# Substitutions in a minibinder against a SET domain-containing protein

The target is a SET domain-containing protein from Candidatus Amesbacteria.

Target sequence: MSSEDGLGIEVKYIANSAKGRGIFARRNFKRGDIIEVCPVLLIPPVDHKYLSQTVLDNYLFDWESEEDSVLLFGYGGLYNHSYTPNAQYIRDFNNKTMVVQAIKNIKEGQEIVFNYNGEPENNAPLDWIKKIE

Starting binder sequence: MSVYVEGLDALSAARIFREVYEMFGDDDEANEEKISKAIEDALRQVAALIKNGMDPEEAIRSVLKEFREALS

The two are predicted to dock like this:
Amino acid sequence: MSSEDGLGIEVKYIANSAKGRGIFARRNFKRGDIIEVCPVLLIPPVDHKYLSQTVLDNYLFDWESEEDSVLLFGYGGLYNHSYTPNAQYIRDFNNKTMVVQAIKNIKEGQEIVFNYNGEPENNAPLDWIKKIE
Amino acid sequence: MSVYVEGLDALSAARIFREVYEMFGDDDEANEEKISKAIEDALRQVAALIKNGMDPEEAIRSVLKEFREALS
């Protein structure tokens, strides 16, 4: 299978990581390249308490307001967090998608990571995802 | 810096990020703050033109052309 036929990314298992796996580049990406456009499923606030009692607690993302959350399709929730990210995500509220974009050159074989706080330089603690470890 | 701006879809914001960054060449550390401000300014200008009724593709091309000319 050539990298030109897919997204150019793959899941690999990572020993000693919180989720046990990560998303890795199967080709080079240049800064600014779109890596993936993830459709989202909006999660109503009434469902949050039930989902937070499941494995899905680690995969919900904040959306438009503090009461809104989403589940990402595609590779969406499988990207790991880093305070030194090589990618960013951009929420598209109207199209209900999350765009994953390279913010640095990424070489084939490197893990693709973004800052779960939303902004690449945001070093705030991730209190809401402590369970991921 | 956030590339989200009200009224601008995410692919357009991603394109503006990429194209403005390309205008500065490879000296990233010397220009980081200037590039970030240029991206914010470009995003805001495009969003304003679209809000005022300009076709999104035309707004993006117009603002990027102005930035290329100003930075050349």
């Amino acid at each position: 299978m050539s990298s030109e036929d897919g997204l150019g990314i793959e899941v690999k298992y990572i020993a000693n990581s919180a989720k046990g796996r990560g998303i890795f580049a199967r080709r080079n990406f240049k800064r600014g390249d779109i890596i993936e456009v993830c459709p989202v499923l909006l999660i109503p606030p009434v469902d949050h308490k039930y989902l937070s009692q499941t494995v899905l607690d680690n995969y919900l993302f904040d959306w438009e307001s503090e009461e809104d959350s989403v589940l990402l399709f595609g590779y969406g929730g499988l990207y790991n967090h880093s305070y030194t990210p090589n990618a960013q995500y951009i929420r598209d509220f109207n199209n209900k998608t999350m765009v994953v974009q390279a913010i640095k050159n990424i070489k084939e074989g490197q893990e693709i990571v973004f800052n779960y706080n939303g902004e690449p330089e945001n070093n705030a603690p991730l209190d809401w995802i402590k369970k991921i470890e | 810096m956030s590339v989200y701006v009200e009224g601008l879809d995410a692919l357009s914001a991603a394109r503006i990020f990429r194209e403005v960054y390309e205008m500065f060449g490879d000296d990233d550390e010397a220009n980081e703050e200037k590039i970030s401000k240029a991206i914010e300014d470009a995003l805001r200008q495009v969003a304003a033109l679209i809000k005022n009724g300009m076709d999104p593709e035309e707004a993006i091309r117009s603002v990027l052309k102005e930035f290329r000319e100003a930075l050349s």

All structures and binding outcomes here are computer predictions, not laboratory measurements.

## D9A+A10H

Binder Asp9, in a loop, lies near the like-charged target Asp92. Binder Ala10, in the first helix, rests against target Ile90, Asp92 and Val99, and its backbone hydrogen-bonds to Asp92. Does D9A+A10H reduce predicted binding?

Result: Yes, sharply. The mutant has no reliably modelled position on the target. Removing a charge repulsion should be harmless, which casts suspicion on the bulky histidine, but this pair cannot separate the two effects.

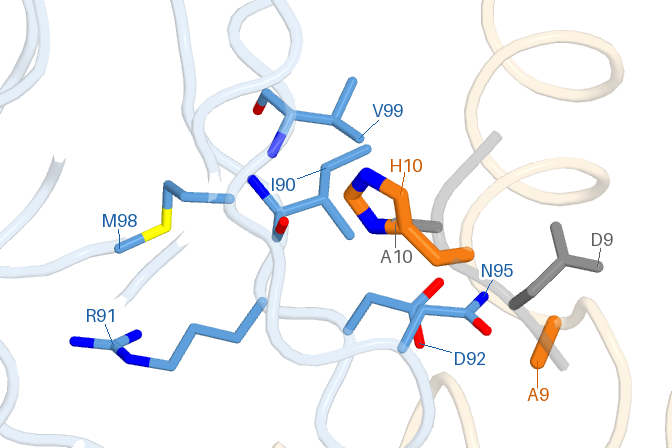
D9A+A10H overlaid on the earlier pose near target Ile90, Asp92 and Val99, with old side chains gray, new ones orange and target residues blue. Only one of the repeated predictions is pictured each time, with dashes for its possible hydrogen bonds; the text follows the consensus of the predictions, so the two can differ.

## D9K+A14L

This mutant reverses the charge of binder Asp9, near target Asp92. It also enlarges binder Ala14, a first-helix residue whose backbone hydrogen-bonds to target Gln101. What is the predicted effect on complex formation?

Result: Complex formation is predicted to be strongly disfavoured, and no dependable arrangement emerges. Lysine could attract target Asp92, so leucine's bulk is the likelier problem, although neither substitution is isolated.

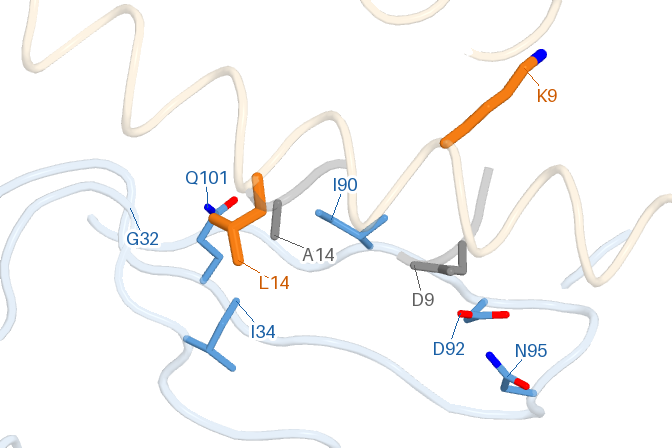
D9K+A14L overlaid on the earlier pose, with target Ile34, Asp92 and Gln101.

## A10Y

Tyrosine replaces binder Ala10, which nestles against target Ile90, Asp92 and Val99. Is predicted binding increased, decreased or unchanged?

Result: Decreased, by a wide margin. The binder cannot be placed with confidence, plausibly because a space suited to a methyl group cannot hold an aromatic ring.

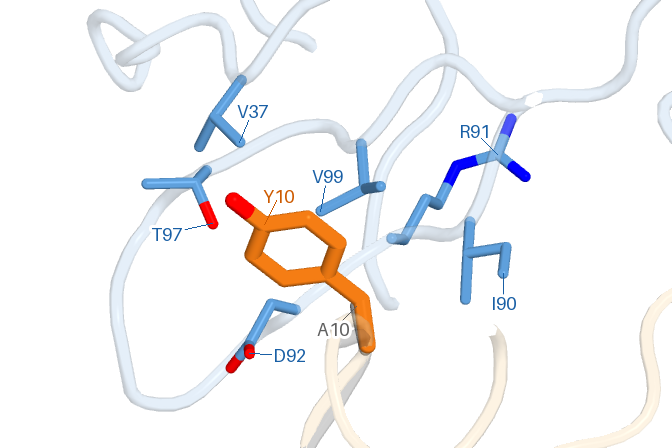
A10Y overlaid on the earlier pose, with target Ile90, Asp92 and Val99.

## A14R

Binder Ala14, whose backbone bonds to target Gln101, becomes a long, charged arginine. Would this mutant be expected to bind more weakly or more strongly than the starting design?

Result: Much more weakly, the prediction says. No trustworthy complex is modelled. Arginine may prevent the helix from lying close to the target.

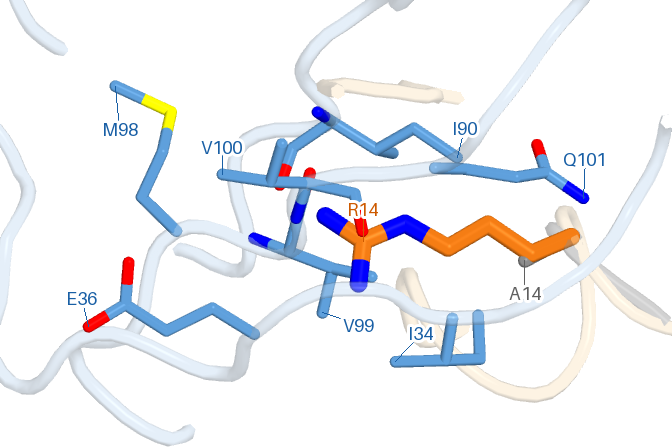
A14R overlaid on the earlier pose, with target Ile34, Val99 and Gln101.

## A10N

Asparagine puts a modestly sized amide in place of binder Ala10, beside target Ile90, Asp92 and Val99. Is the binder predicted to bind better or worse?

Result: Far worse, apparently, and its placement is uncertain. Even this side chain may be too large, or too polar for its hydrophobic neighbours.

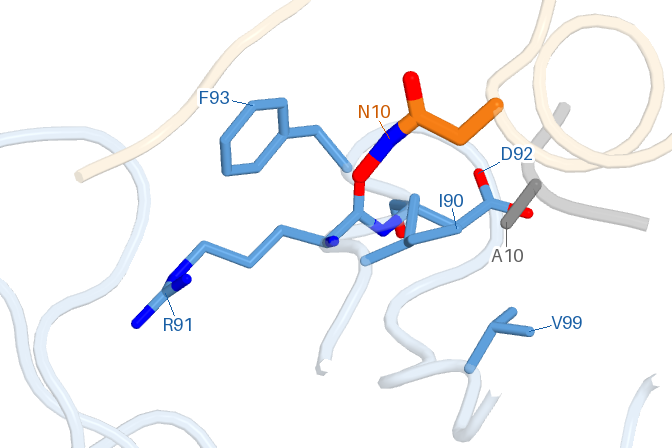
A10N with target Ile90, Asp92 and Val99.

## M1G

Binder Met1 begins the N-terminal strand and only grazes target Glu119, Pro120 and Glu121. Does removing its side chain hurt or help predicted binding?

Result: It helps, and M1G is carried forward. The binder shifts, and its Gly1 and Val3 form backbone hydrogen bonds with target Asn115 and Tyr89, respectively. Binder Ser2 now touches target Tyr89 and hydrogen-bonds to Arg91. In exchange, binder Val3 leaves target Gln88, and binder Phe17 leaves target Gln101 and Ile103. A small, flexible glycine probably lets the strand pair more closely with the target's backbone.

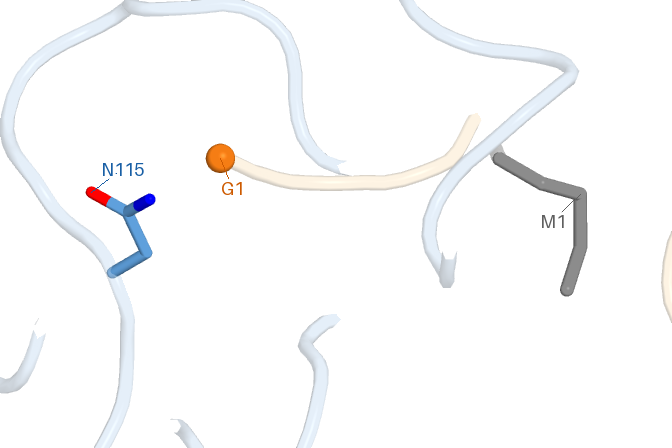
M1G beside target Asn115, with the old binder overlaid on the new pose.

## A10H

In the best design so far, binder Ala10 still meets target Ile90, Asp92 and Val99. Does histidine here, with no accompanying substitution, reduce predicted binding?

Result: Yes, greatly. No convincing binding mode remains. Histidine is thus damaging without D9A, presumably by crowding the site.

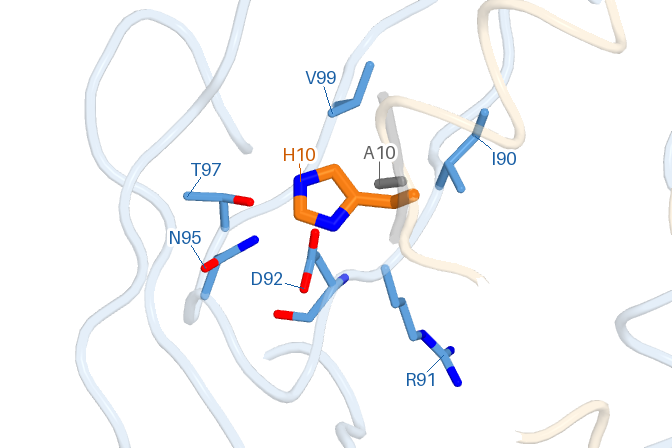
A10H overlaid on the earlier pose, with target Ile90, Asp92 and Val99.

## V3I+Y21F

Binder Val3 pairs its backbone with target Tyr89 and Arg91, while binder Tyr21, in the first helix, lies against target Arg31, Gly32 and Ile103. How is V3I+Y21F predicted to affect complex formation?

Result: Complex formation is predicted to be favoured, and both substitutions are kept. Binder Ile3 retains the backbone bonds and reaches target Ile90; binder Phe21 touches target Arg31 and Gly32. As the pose shifts, binder Gly1 gains a backbone bond with target Tyr116, and binder Ser2 meets target Met98. Extra hydrophobic packing or shedding a hydroxyl could explain the gain, but neither substitution can be credited alone.

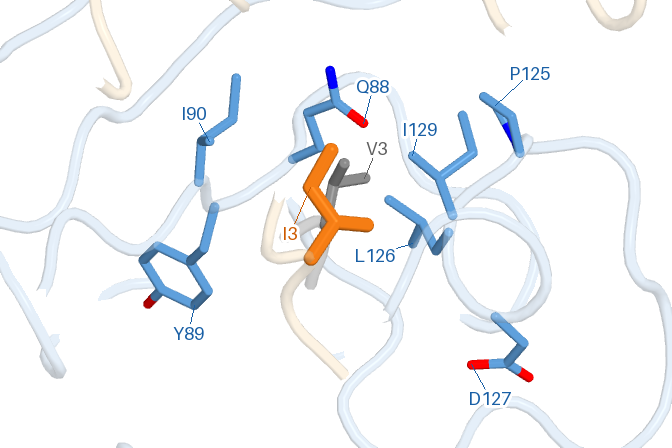
V3I with target Gln88, Tyr89 and Ile90.

## A10L

Leucine offers a larger hydrophobic group where binder Ala10 contacts target Ile90, Asp92 and Val99. Is modelled binding increased, decreased or unchanged?

Result: Greatly decreased, with no reliable placement. Since a nonpolar replacement also fails, size looks like the main constraint.

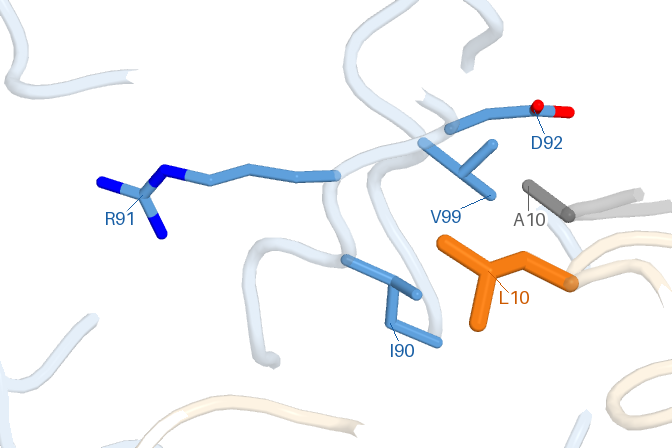
A10L with target Ile90, Asp92 and Val99.

## Y4W+A14L

Binder Tyr4, on the strand, touches target Phe93. Binder Ala14 now rests on target Ile34 while keeping its bond to Gln101. With both enlarged, is binding expected to be weaker or stronger than in the best design so far?

Result: Much weaker, most likely. The modelled complex is too uncertain to interpret. A14L also appears in the unsuccessful D9K+A14L mutant, suggesting crowding at position 14, but tryptophan's own effect is unknown.

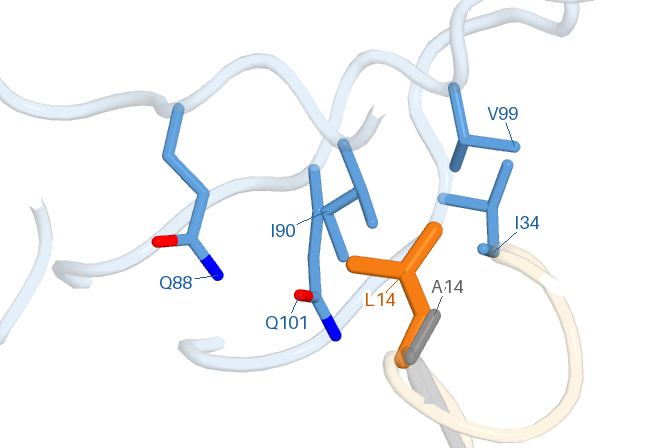
A14L overlaid on the earlier pose, with target Ile34, Ile90 and Gln101.

## E6L+A13K

Binder Glu6, in a loop, brushes target Ile132 and Glu133, and binder Ala13, in the first helix, sits against target Ile90. Would predicted binding be better or worse after E6L+A13K?

Result: Much worse, apparently. Binder Leu6 finds no lasting contact, while Lys13 still touches target Ile90. The binder shifts, its Gly1 losing the bond to target Tyr116 and its Ser2 losing target Tyr89 and Arg91. A long, charged lysine against a hydrophobic residue may displace the binder, though E6L could also contribute.

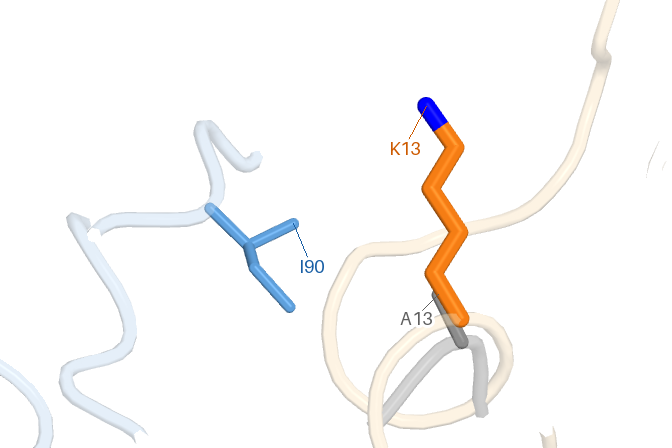
A13K with target Ile90.

## F17T

Binder Phe17, in the first helix, now lies against target Gln88, Ile90 and Ile129. Does a smaller, polar threonine hurt or help predicted binding?

Result: It helps, and F17T joins the best design so far. Binder Thr17 touches target Gln101. Farther away, binder Ser2 and Tyr4 gain backbone bonds with target Lys130, and binder Ile3 reaches target Ile132. Binder Gly1, Ser2 and Leu11 give up target Tyr116, Met98 and Val99, respectively. Removing the ring may leave room for the target's C-terminal segment to pair with the binder's strand.

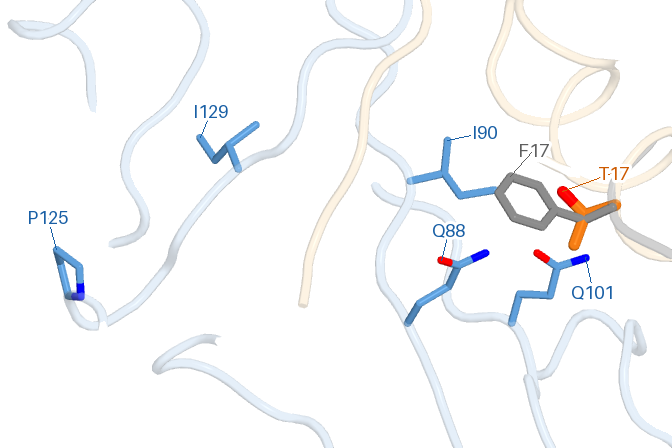
F17T with target Gln88, Ile90, Gln101 and Ile129.

## A10R+D28E

Binder Ala10 sits against target Ile90, Asp92 and Val99, whereas binder Asp28, in a loop, has no persistent target contact. What does the prediction give for complex formation after A10R+D28E?

Result: It is predicted to be strongly disfavoured, with no credible pose. Arginine is the likely cause, given the other enlargements at position 10, but D28E is not tested alone.

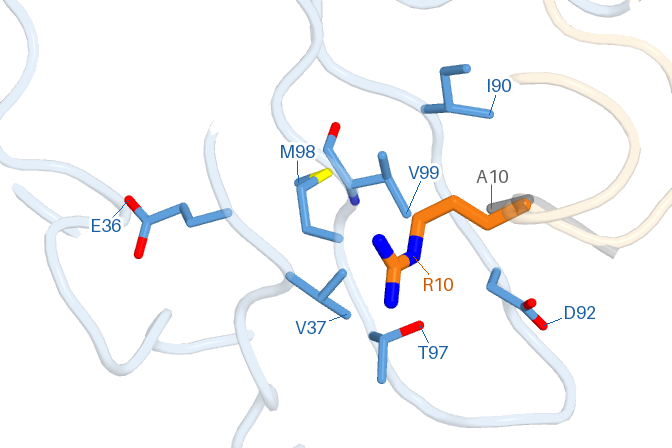
A10R overlaid on the earlier pose, with target Ile90, Asp92 and Val99.

## D28N+S36M

Neither binder Asp28 nor Ser36, in the second helix, consistently touches the target. Is predicted binding increased, decreased or unchanged by D28N+S36M?

Result: Essentially unchanged, so the pair is not kept. Binder Asn28 touches and hydrogen-bonds to target Arg31, while binder Met36 finds no steady partner. Target Glu133 gains packing with binder Glu6 and Ala47 but loses it with Arg44. The new hydrogen bond may merely replace one with water.

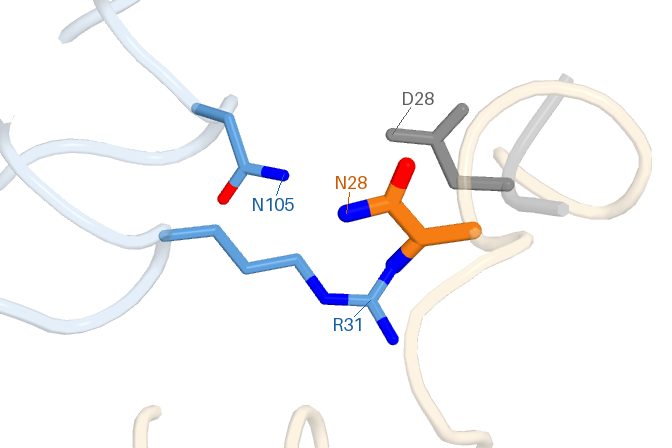
D28N with target Arg31 and Asn105.

## R18K

Binder Arg18, in the first helix, leans on target Gly32. Does swapping it for lysine reduce predicted binding?

Result: No, predicted binding holds at about the same level, and arginine stays. Binder Lys18 keeps the contact with target Gly32 and adds a salt bridge to Asp33, without evident benefit. Either flexible, positive side chain seems to suit this position.

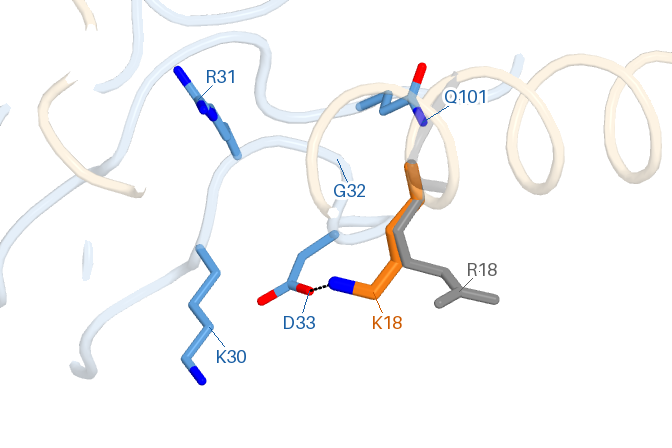
R18K with target Gly32 and Asp33.

## R18Y

Binder Arg18, against target Gly32, becomes a neutral, aromatic tyrosine. Is this mutant expected to bind more weakly or more strongly than the best design so far?

Result: Far more weakly, in the prediction. Binder Tyr18 still touches target Gly32, and binder Glu22 gains a salt bridge with target Lys30. However, binder Ser2 loses its backbone bond with target Lys130, and binder Ile3 and Glu6 lose packing against target Ile132 and Lys131, respectively. These distant losses may account for the drop, though the local contacts do not explain them.

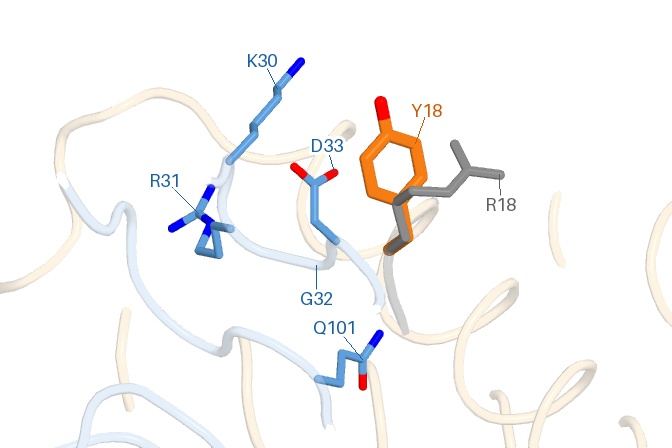
R18Y with target Lys30, Gly32 and Asp33.

## A14Y

Tyrosine replaces binder Ala14, which touches target Ile34 and bonds through its backbone to Gln101. Would modelled binding be better or worse?

Result: Far worse, it appears, and the binder's position becomes uncertain. Aromatic and charged replacements both fail here, pointing to a shortage of space.

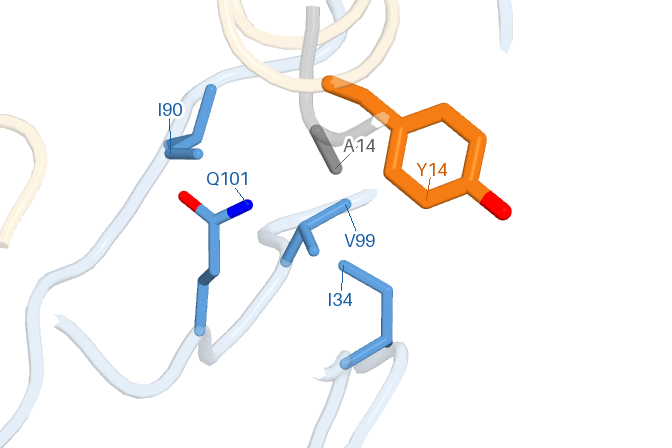
A14Y overlaid on the earlier pose, with target Ile34, Val99 and Gln101.

## F21Q

Binder Phe21 now covers target Arg31, Gly32 and Ile103, and its backbone hydrogen-bonds to Arg31. Does glutamine here hurt or help predicted binding?

Result: It hurts badly, leaving no dependable model of the complex. A flexible amide probably cannot replace the broad, flat surface that phenylalanine or tyrosine supplies.

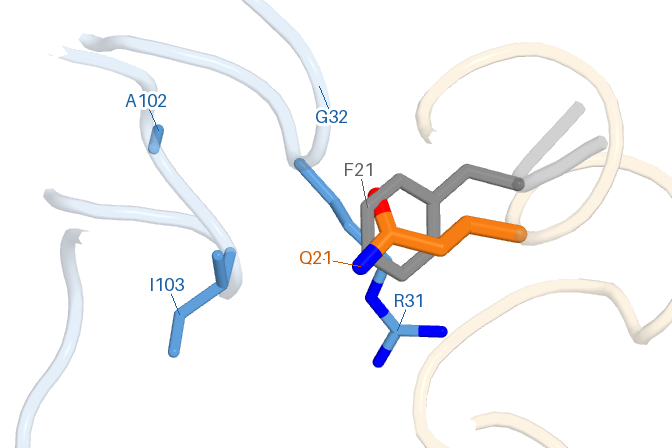
F21Q with target Arg31, Gly32 and Ile103.

## M1G+V3I+F17T+Y21F

The best design overall carries these four substitutions and is predicted to bind far better than the start, with a confidently modelled interface.

Final binder sequence: GSIYVEGLDALSAARITREVFEMFGDDDEANEEKISKAIEDALRQVAALIKNGMDPEEAIRSVLKEFREALS

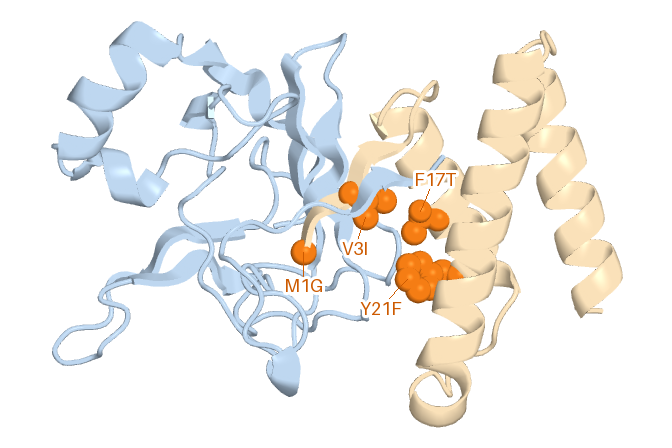
The final complex, with the target pale blue, the binder pale orange and side chains that differ from the start as orange spheres.

## What this target wants from a binder

The predictions favour an N-terminal binder strand that pairs its backbone with target Tyr89 and Arg91 as well as Lys130 and Ile132. Glycine suits binder position 1. Binder Ile3, introduced together with Phe21, packs against target Ile90 and Ile132, while binder Tyr4 contacts target Arg91, Phe93, Ile129 and Lys131.

Along the binder's first helix, they favour small side chains facing target Ile34, Ile90, Val99 and Gln101: alanine at 10 and 14, probably alanine at 13, and threonine over phenylalanine at 17. Farther along, they favour arginine or lysine at 18 and an aromatic ring at 21, against target Arg31, Gly32 and Ile103.

The changes to avoid, by these predictions, are enlarging binder Ala10 or Ala14, putting tyrosine at 18, and trading the ring at 21 for glutamine. Extra polar contacts from positions 18 and 28 bring no clear predicted gain, whereas each improvement comes with new backbone pairing between the binder's strand and the target.